# Fitting a minibinder to an aminomethyltransferase folate-binding domain

This site asks a binder to handle mixed chemistry. Leucine, methionine, proline and aromatic side chains lie among exposed backbone groups and charged residues. Covering the nonpolar surface is generally favorable, but any polar group that loses its water in the process needs a new partner.

The target is an aminomethyltransferase folate-binding domain-containing protein, and the binder is a 70-residue miniprotein that meets it with two helices. Every structure and outcome described here is computed rather than measured.

Target sequence: MPAVFLRDRSFIRVAGAEAEPFLHNLITTDLVSLGADEARPGALLTPQGKILFDFMIWRDGSGFLLETDTAQRDGLLKRLTMYRLRAKVDFGVEDIQGVTVAWADKATDGPKDSRFAKAGITLTRTSGQHGDDAETLYDALRIANGVAVSGRDFALQDAFPHDVLLDLNGGLGFRKGCYVGQEVVSRMQHRGTARRRVVIVSGNADLPASGTELTVGSKPVGTLGSTAGSKGLAIVRIDRAGEAMAAGTPIRADDTDVSVSLPAWSGLSFPSQADEASA

Starting binder sequence: KIKESDFKTKEEYRKFEFVKWLYKKVSIGLKDGIKNEDTKEEFEYYAEALGIYLKNHPEVFKLFIKEIKQ

A model of the two together, with the target as the first chain:
């Protein structure tokens, strides 16, 4: 049924004899295991492990396509070009603007988005316009499944990969070998204590505007991002949210009481006092 | 010369190869010179990554020093 055109997506083509080893040392995604029929999220990180740029990555012949927000495209291209030095890699901006996401009866033979595959949803990505269903249908789907979007749900150069579930949705390769920023990412993974996570926010009425702080009393626990009616996304301190839930203390977006949940497919739970004490 | 068989695990060998890759990037930046803000940023990116990696892997650091002395 839905095929939604996302017009603000752009593509960088990465080709050449050294395209895979070059990207493999820079980005989070495991390119060796990337199948021809899938699209995975990924990021170029700062050396300190924060997301500098984010994208979807797909195979394209002997090379790759990096699908990114159009606002990020030129900056990402500049950084990859600067980081190339003497590597035998060619970069180009593709002519085609935008991507069509399709699911259910409209899913195609195109690459399947791994973020939705983890949720048991076959969602395909195809370059260009191949549908005209309302973007609000896609927003509702991704919000219900905890799929965050940079600029709306998190800030570049602030978020860590774990904040947006890259550790669980195919965006991080833990056995791929090394990449820039990996040391911080590996430490977070080893400790099993990523303190911030995207959660699904549910109100009993329409949620307030994006950017609204989520609080427990006077203490901030997160920031509301994308909304669809009474549902939304927020990156929250899951330890603080867990404490509030255990104590029965309301979490609020402005004056609206909300509940928060981790995406069902993630297998995550909010930390408890007993778990923290036994660690 | 240091080779894969000198390492207890393939993971340790991969870490050593990554350090060499980072050092090569830093060395190219030093040879070509810092000519503008972009090349300075590139040099600092790789140099900081190298420093963080060596600090957290002293065993790799020891082998790296032996490699570059030759």

Each candidate makes one substitution in the parent sequence, meaning the best binder up to that point, and is compared with it.

## 1. Y46F

With Y46F, in the binder's second helix, predicted affinity rises. The original tyrosine rests against target Y83 and hydrogen bonds to its backbone. Phenylalanine keeps the ring contact but has no hydroxyl to make the bond.

Binder K25 now bonds to the backbone of target Y83 instead of R84, while binder I28 and D32 lose their contacts with target R86. The lysine may compensate for the missing hydroxyl, but these mixed changes do not clearly explain the gain. Y46F is carried forward.

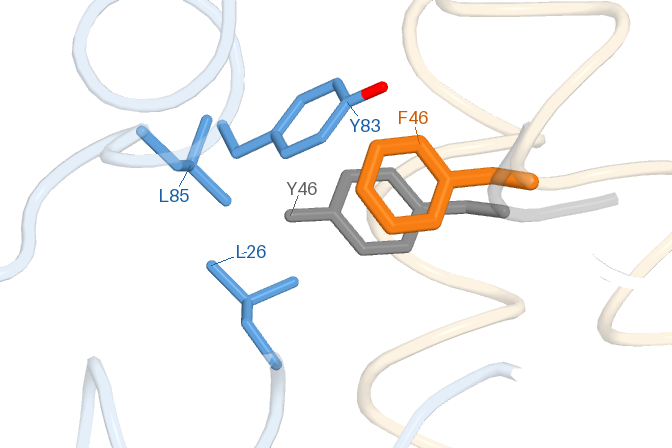
Y46F with target L26, Y83 and L85, showing the old side chain in gray, the new one in orange and target residues in blue. These views use one predicted model apiece and draw its polar contacts as dashes; some don't hold up in repeat predictions, and the text doesn't count them.

## 2. F18D

The F18D candidate, altered in the first helix, scores far below the parent sequence. The phenylalanine lies against target N25, C178, Y179 and V180. With aspartate, the binder cannot be placed reliably on the target, so there are no new contacts to interpret.

A short, charged side chain probably fails to cover this largely nonpolar patch, and burying a carboxylate without a partner is costly. F18 stays.

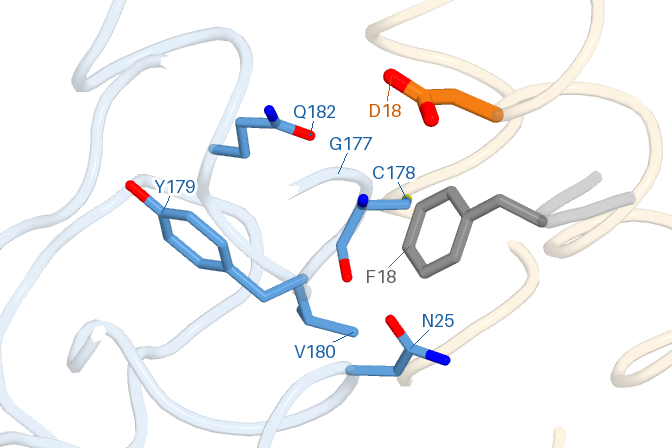
F18D with target N25, C178, Y179, V180 and their neighbors.

## 3. G29L

G29L, also in the first helix, raises predicted affinity. Glycine makes no consistent contact with the target, whereas leucine reaches target L85. Binder K25 also regains its hydrogen bond to the backbone of target R84.

The likely benefit is extra buried nonpolar surface. Leucine also favors a helix much more than glycine does, so it may steady this part of the binder. G29L joins the parent sequence.

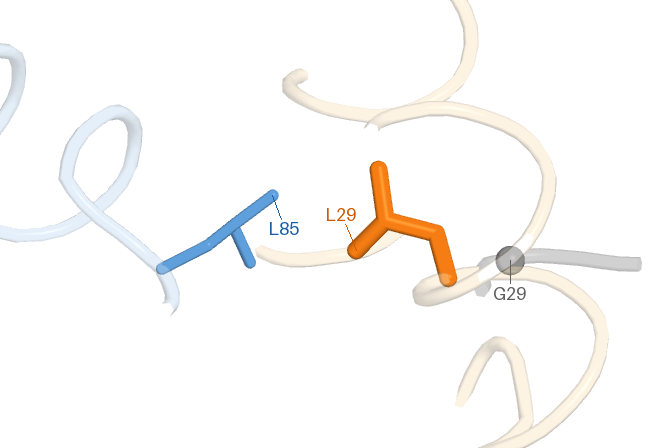
G29L beside target L85.

## 4. E42T

The second-helix substitution E42T scores above the parent sequence. Glutamate lies against target M82, Y83 and L85, and threonine keeps the contacts with Y83 and L85. Nearby, binder E41 now touches target M82, and binder F46 reaches target L85.

Glutamate at position 42 has no salt-bridge partner among these mostly nonpolar neighbors, so removing its charge plausibly makes the patch easier to bury. E42T is kept alongside Y46F and G29L.

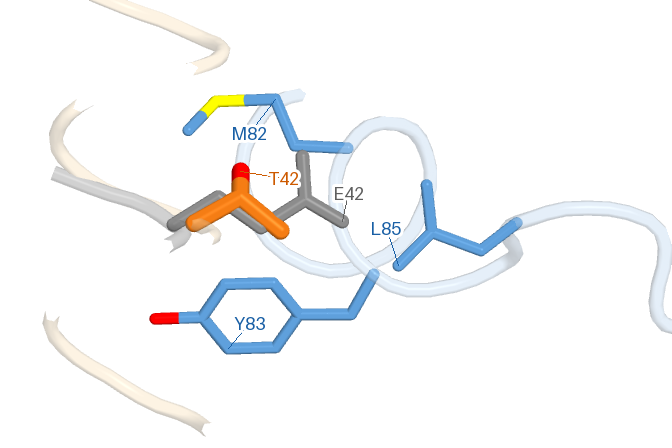
E42T with target M82, Y83 and L85.

## 5. F46Y

Restoring tyrosine with F46Y leaves predicted affinity about the same. In the current parent sequence, phenylalanine touches target L26, Y83 and L85. Tyrosine gives up L26 and recovers its hydrogen bond to the target Y83 backbone, while binder K25 loses its own bond there. Binder Y45 gains contact with target L26 but loses target T46 and its bond to the target L45 backbone.

Tyrosine and lysine appear to be alternative partners for the same stretch of backbone. Phenylalanine's earlier advantage does not recur, which suggests that it depends on the surrounding sequence. F46 is retained.

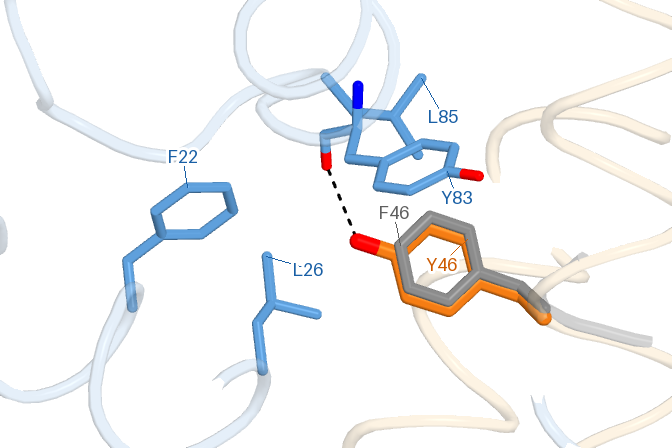
F46Y among target F22, L26, Y83 and L85.

## 6. E41D

E41D, in the second helix, scores level with the parent sequence. Glutamate forms a salt bridge with target R79 and touches target M82. Aspartate, shorter by a methylene group, holds no lasting contact, and binder T42 loses target L85.

The bridge seems to add little, as is common where water competes for both charges. The parent sequence keeps E41.

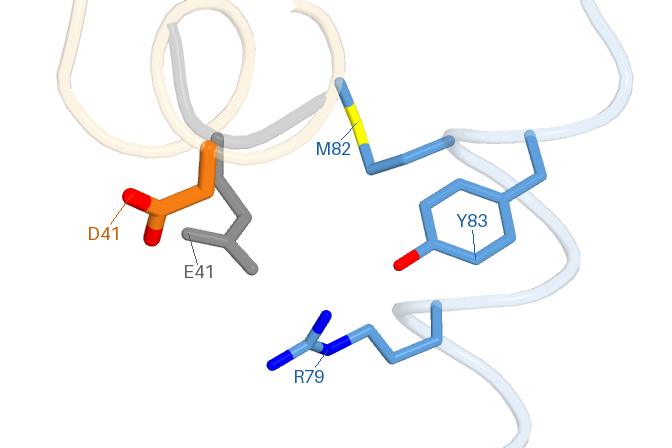
E41D with target R79, M82 and Y83.

## 7. I28L

Predicted affinity holds steady with I28L in the first helix. Both isomers lie against target L85 and R86, although the contact between binder T42 and target L85 disappears. Similar size and nonpolar character apparently matter more here than where the side chain branches. The substitution is not carried forward.

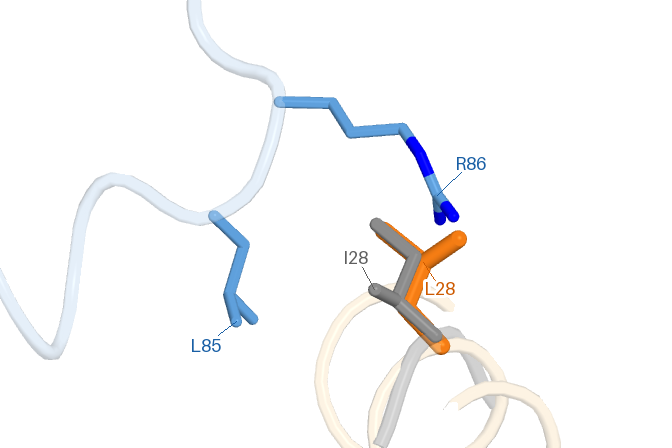
I28L next to target L85 and R86.

## 8. E48K

E48K reverses a charge on the second helix and scores about the same as the parent sequence. Glutamate leans on target P47 and hydrogen bonds to target Q48, while lysine keeps only the proline contact.

Either side chain can offer methylene groups to the proline ring, and neither the sign of the charge nor the hydrogen bond appears decisive. E48 remains.

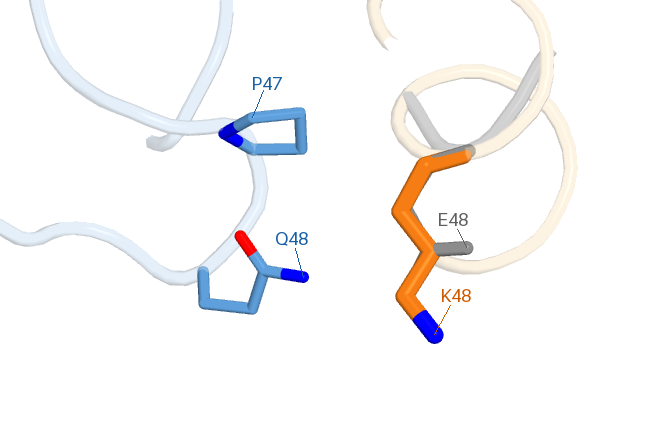
E48K with target P47 and Q48.

## 9. H57Y

In the loop after the second helix, H57Y makes no appreciable difference to predicted affinity. Tyrosine, like histidine, touches target E183 and hydrogen bonds to it, so one polar ring seems able to stand in for the other. Binder Y53 gains a hydrogen bond to target Q182 without evident benefit. H57 is kept.

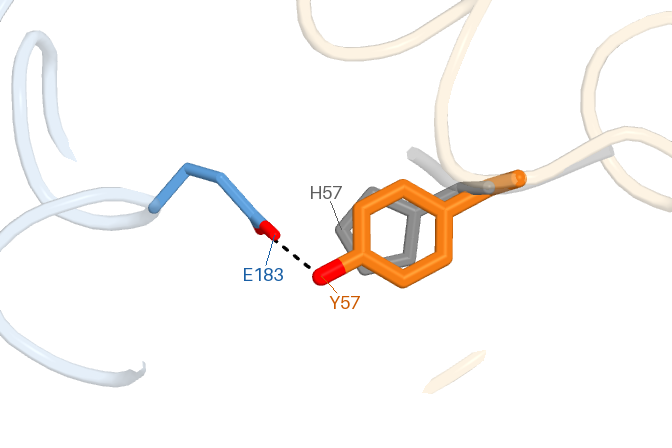
H57Y beside target E183.

## 10. D38W

The D38W candidate, changed in the second helix, scores on a par with the parent sequence. Aspartate forms a salt bridge with target K78 and touches target M82. Tryptophan contacts both but cannot form the bridge. Meanwhile, binder E41 loses target M82 and binder T42 loses target L85.

Whatever the large ring adds may be offset by these losses, or the position may simply contribute little. D38 stays.

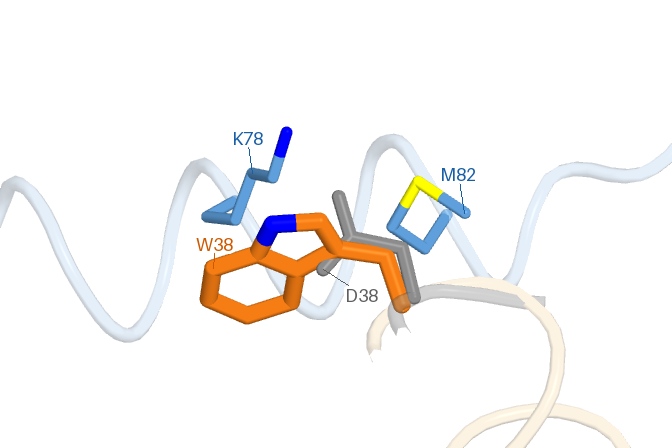
D38W with target K78 and M82.

## 11. K15H

With K15H in the first helix, predicted affinity is essentially unchanged. Lysine reaches target C178, whereas histidine has no persistent target partner. That contact looks dispensable, perhaps because binder F18 and Y53 also cover the cysteine. The parent sequence retains K15.

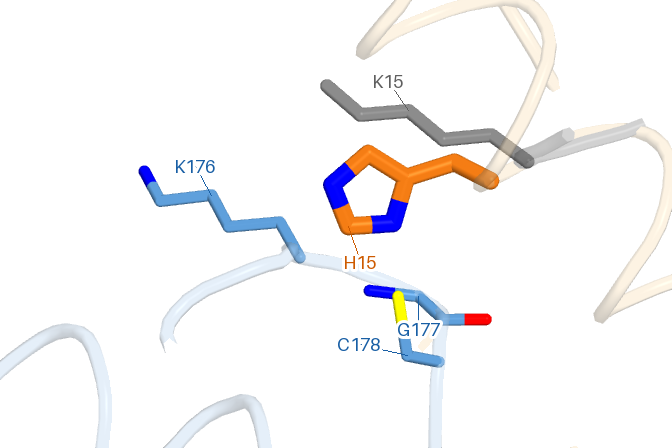
K15H near target K176, G177 and C178.

## 12. T42G

T42G removes a side chain and scores about even with the parent sequence. Threonine sits against target Y83 and L85, while glycine only grazes target M82 and Y83. Binder T39 picks up a contact with target M82 as binder D38 and E41 lose theirs.

Since glycine does about as well as threonine, the gain from E42T probably owes more to removing glutamate than to anything threonine supplies. T42 is retained.

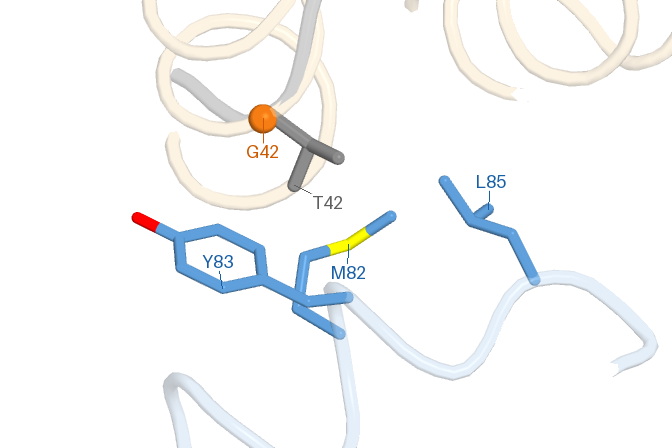
T42G with target M82, Y83 and L85.

## 13. T42V

Predicted affinity neither rises nor falls appreciably with T42V. Valine resembles threonine in shape, with a methyl group in place of the hydroxyl. It keeps target Y83 and exchanges target L85 for M82, which binder E41 no longer touches.

Threonine, glycine and valine are all smaller than glutamate and all uncharged, so the series cannot separate the effect of size from that of charge. T42 again stays.

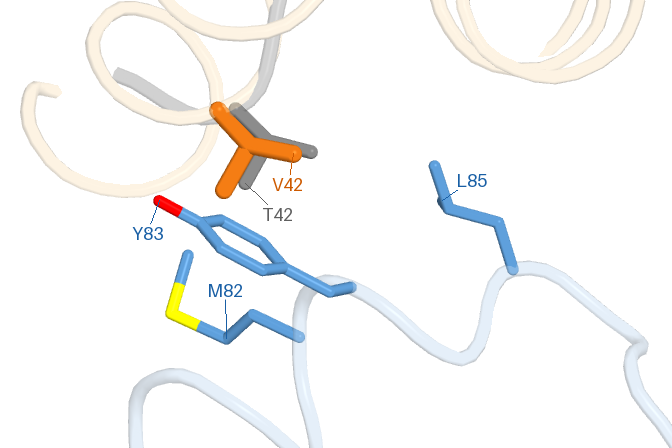
T42V alongside target M82, Y83 and L85.

## 14. K25M

K25M, in the first helix, scores much like the parent sequence. Lysine hydrogen bonds to the backbone of target Y83 and R84 and lies along target L85. Methionine preserves only the leucine contact, and binder T42 and F46 both lose touch with that same leucine.

One reading is that lysine's bonds roughly repay the cost of taking its charge out of water, leaving a nonpolar chain equally suitable. K25 remains.

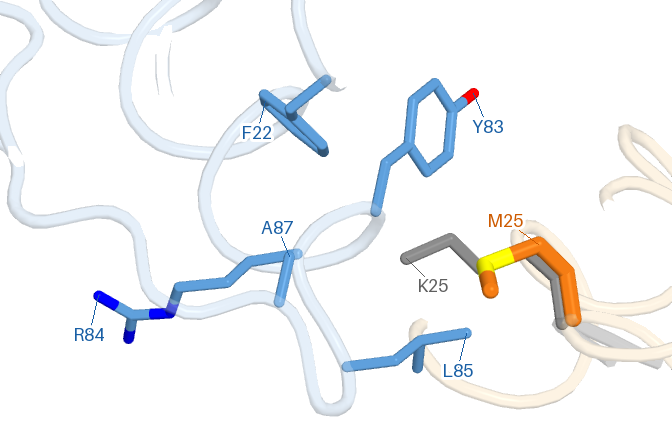
K25M with target F22, Y83, R84, L85 and A87.

## 15. W21H

Shrinking a first-helix ring with W21H leaves predicted affinity about where it is. Tryptophan spans target N25 and L26, but histidine reaches only N25.

Elsewhere, binder K15 trades target C178 for a salt bridge with target E183, and binder Y53 gains a hydrogen bond to target Q182. Binder K25 loses its bond to the target R84 backbone, and binder I28 loses target L85. These changes may balance, so the tryptophan's own contribution is uncertain. W21 is kept.

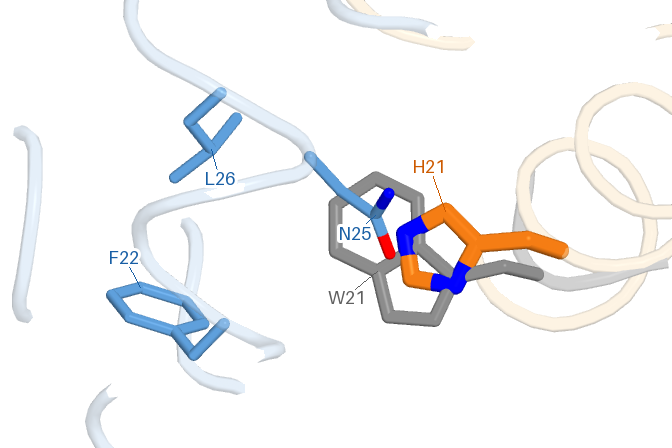
W21H with target F22, N25 and L26.

## 16. N56E

At the end of the second helix, N56E scores roughly the same as the parent sequence. Asparagine only brushes target E183 and R187. Glutamate forms a salt bridge with R187 but also presses close to the negatively charged E183. Attraction and repulsion plausibly cancel, which is why a new charge has to be judged against all its neighbors. N56 stays.

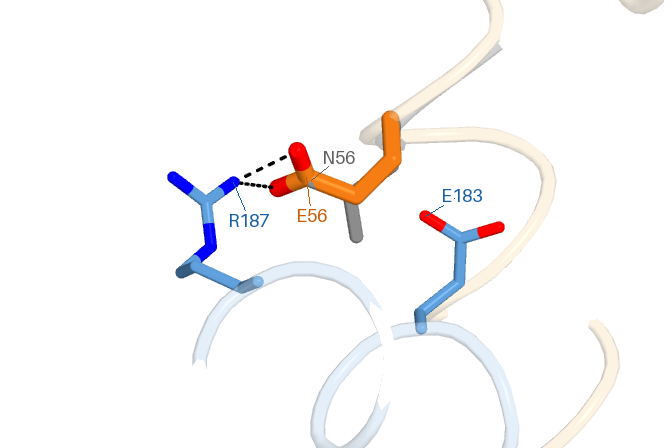
N56E beside target E183 and R187.

## 17. I28V

I28V produces no clear shift in predicted affinity. The smaller valine still meets target L85 and R86, as isoleucine does, although binder F46 loses target L85. Together with I28L, this suggests that the position accepts a range of aliphatic shapes. I28 is retained.

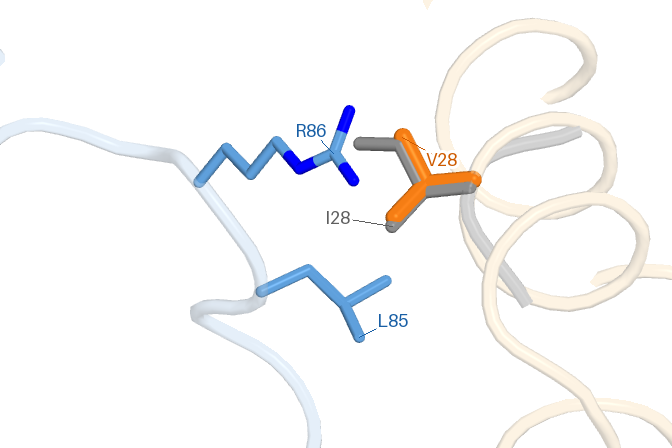
I28V with target L85 and R86.

## The resulting design

The best design combines G29L/E42T/Y46F. It scores far above the starting sequence, and its interface is predicted with confidence.

Final binder sequence: KIKESDFKTKEEYRKFEFVKWLYKKVSILLKDGIKNEDTKETFEYFAEALGIYLKNHPEVFKLFIKEIKQ

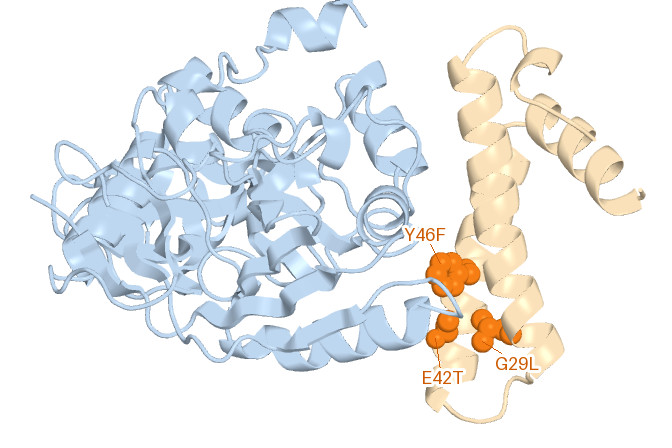
The whole final complex, with the target in pale blue, the binder in pale orange and the side chains changed by G29L/E42T/Y46F as orange spheres.

## What this target wants from a binder

The predictions favor nonpolar coverage of two patches. At target C178, Y179 and V180, they strongly prefer phenylalanine to aspartate at binder position 18. Around target M82, Y83 and L85, they favor leucine over glycine at binder position 29 and a small, uncharged residue at 42. In that setting, either phenylalanine or tyrosine serves at binder position 46, and isoleucine, leucine or valine at 28. Binder Y45, A49, I52 and Y53 extend the modelled interface across target P47, V180 and E183, though no candidate tests their importance.

The polar contacts that are varied appear more forgiving. Binder positions 25, 38, 41 and 48 can each give up hydrogen bonding or a salt bridge with little predicted effect, although losing them together is untested. Overall, the predictions favor keeping the ring at binder position 18, covering target L85 with nonpolar side chains, and avoiding aspartate at 18 and glutamate at 42, where a carboxylate faces nonpolar surface without a partner.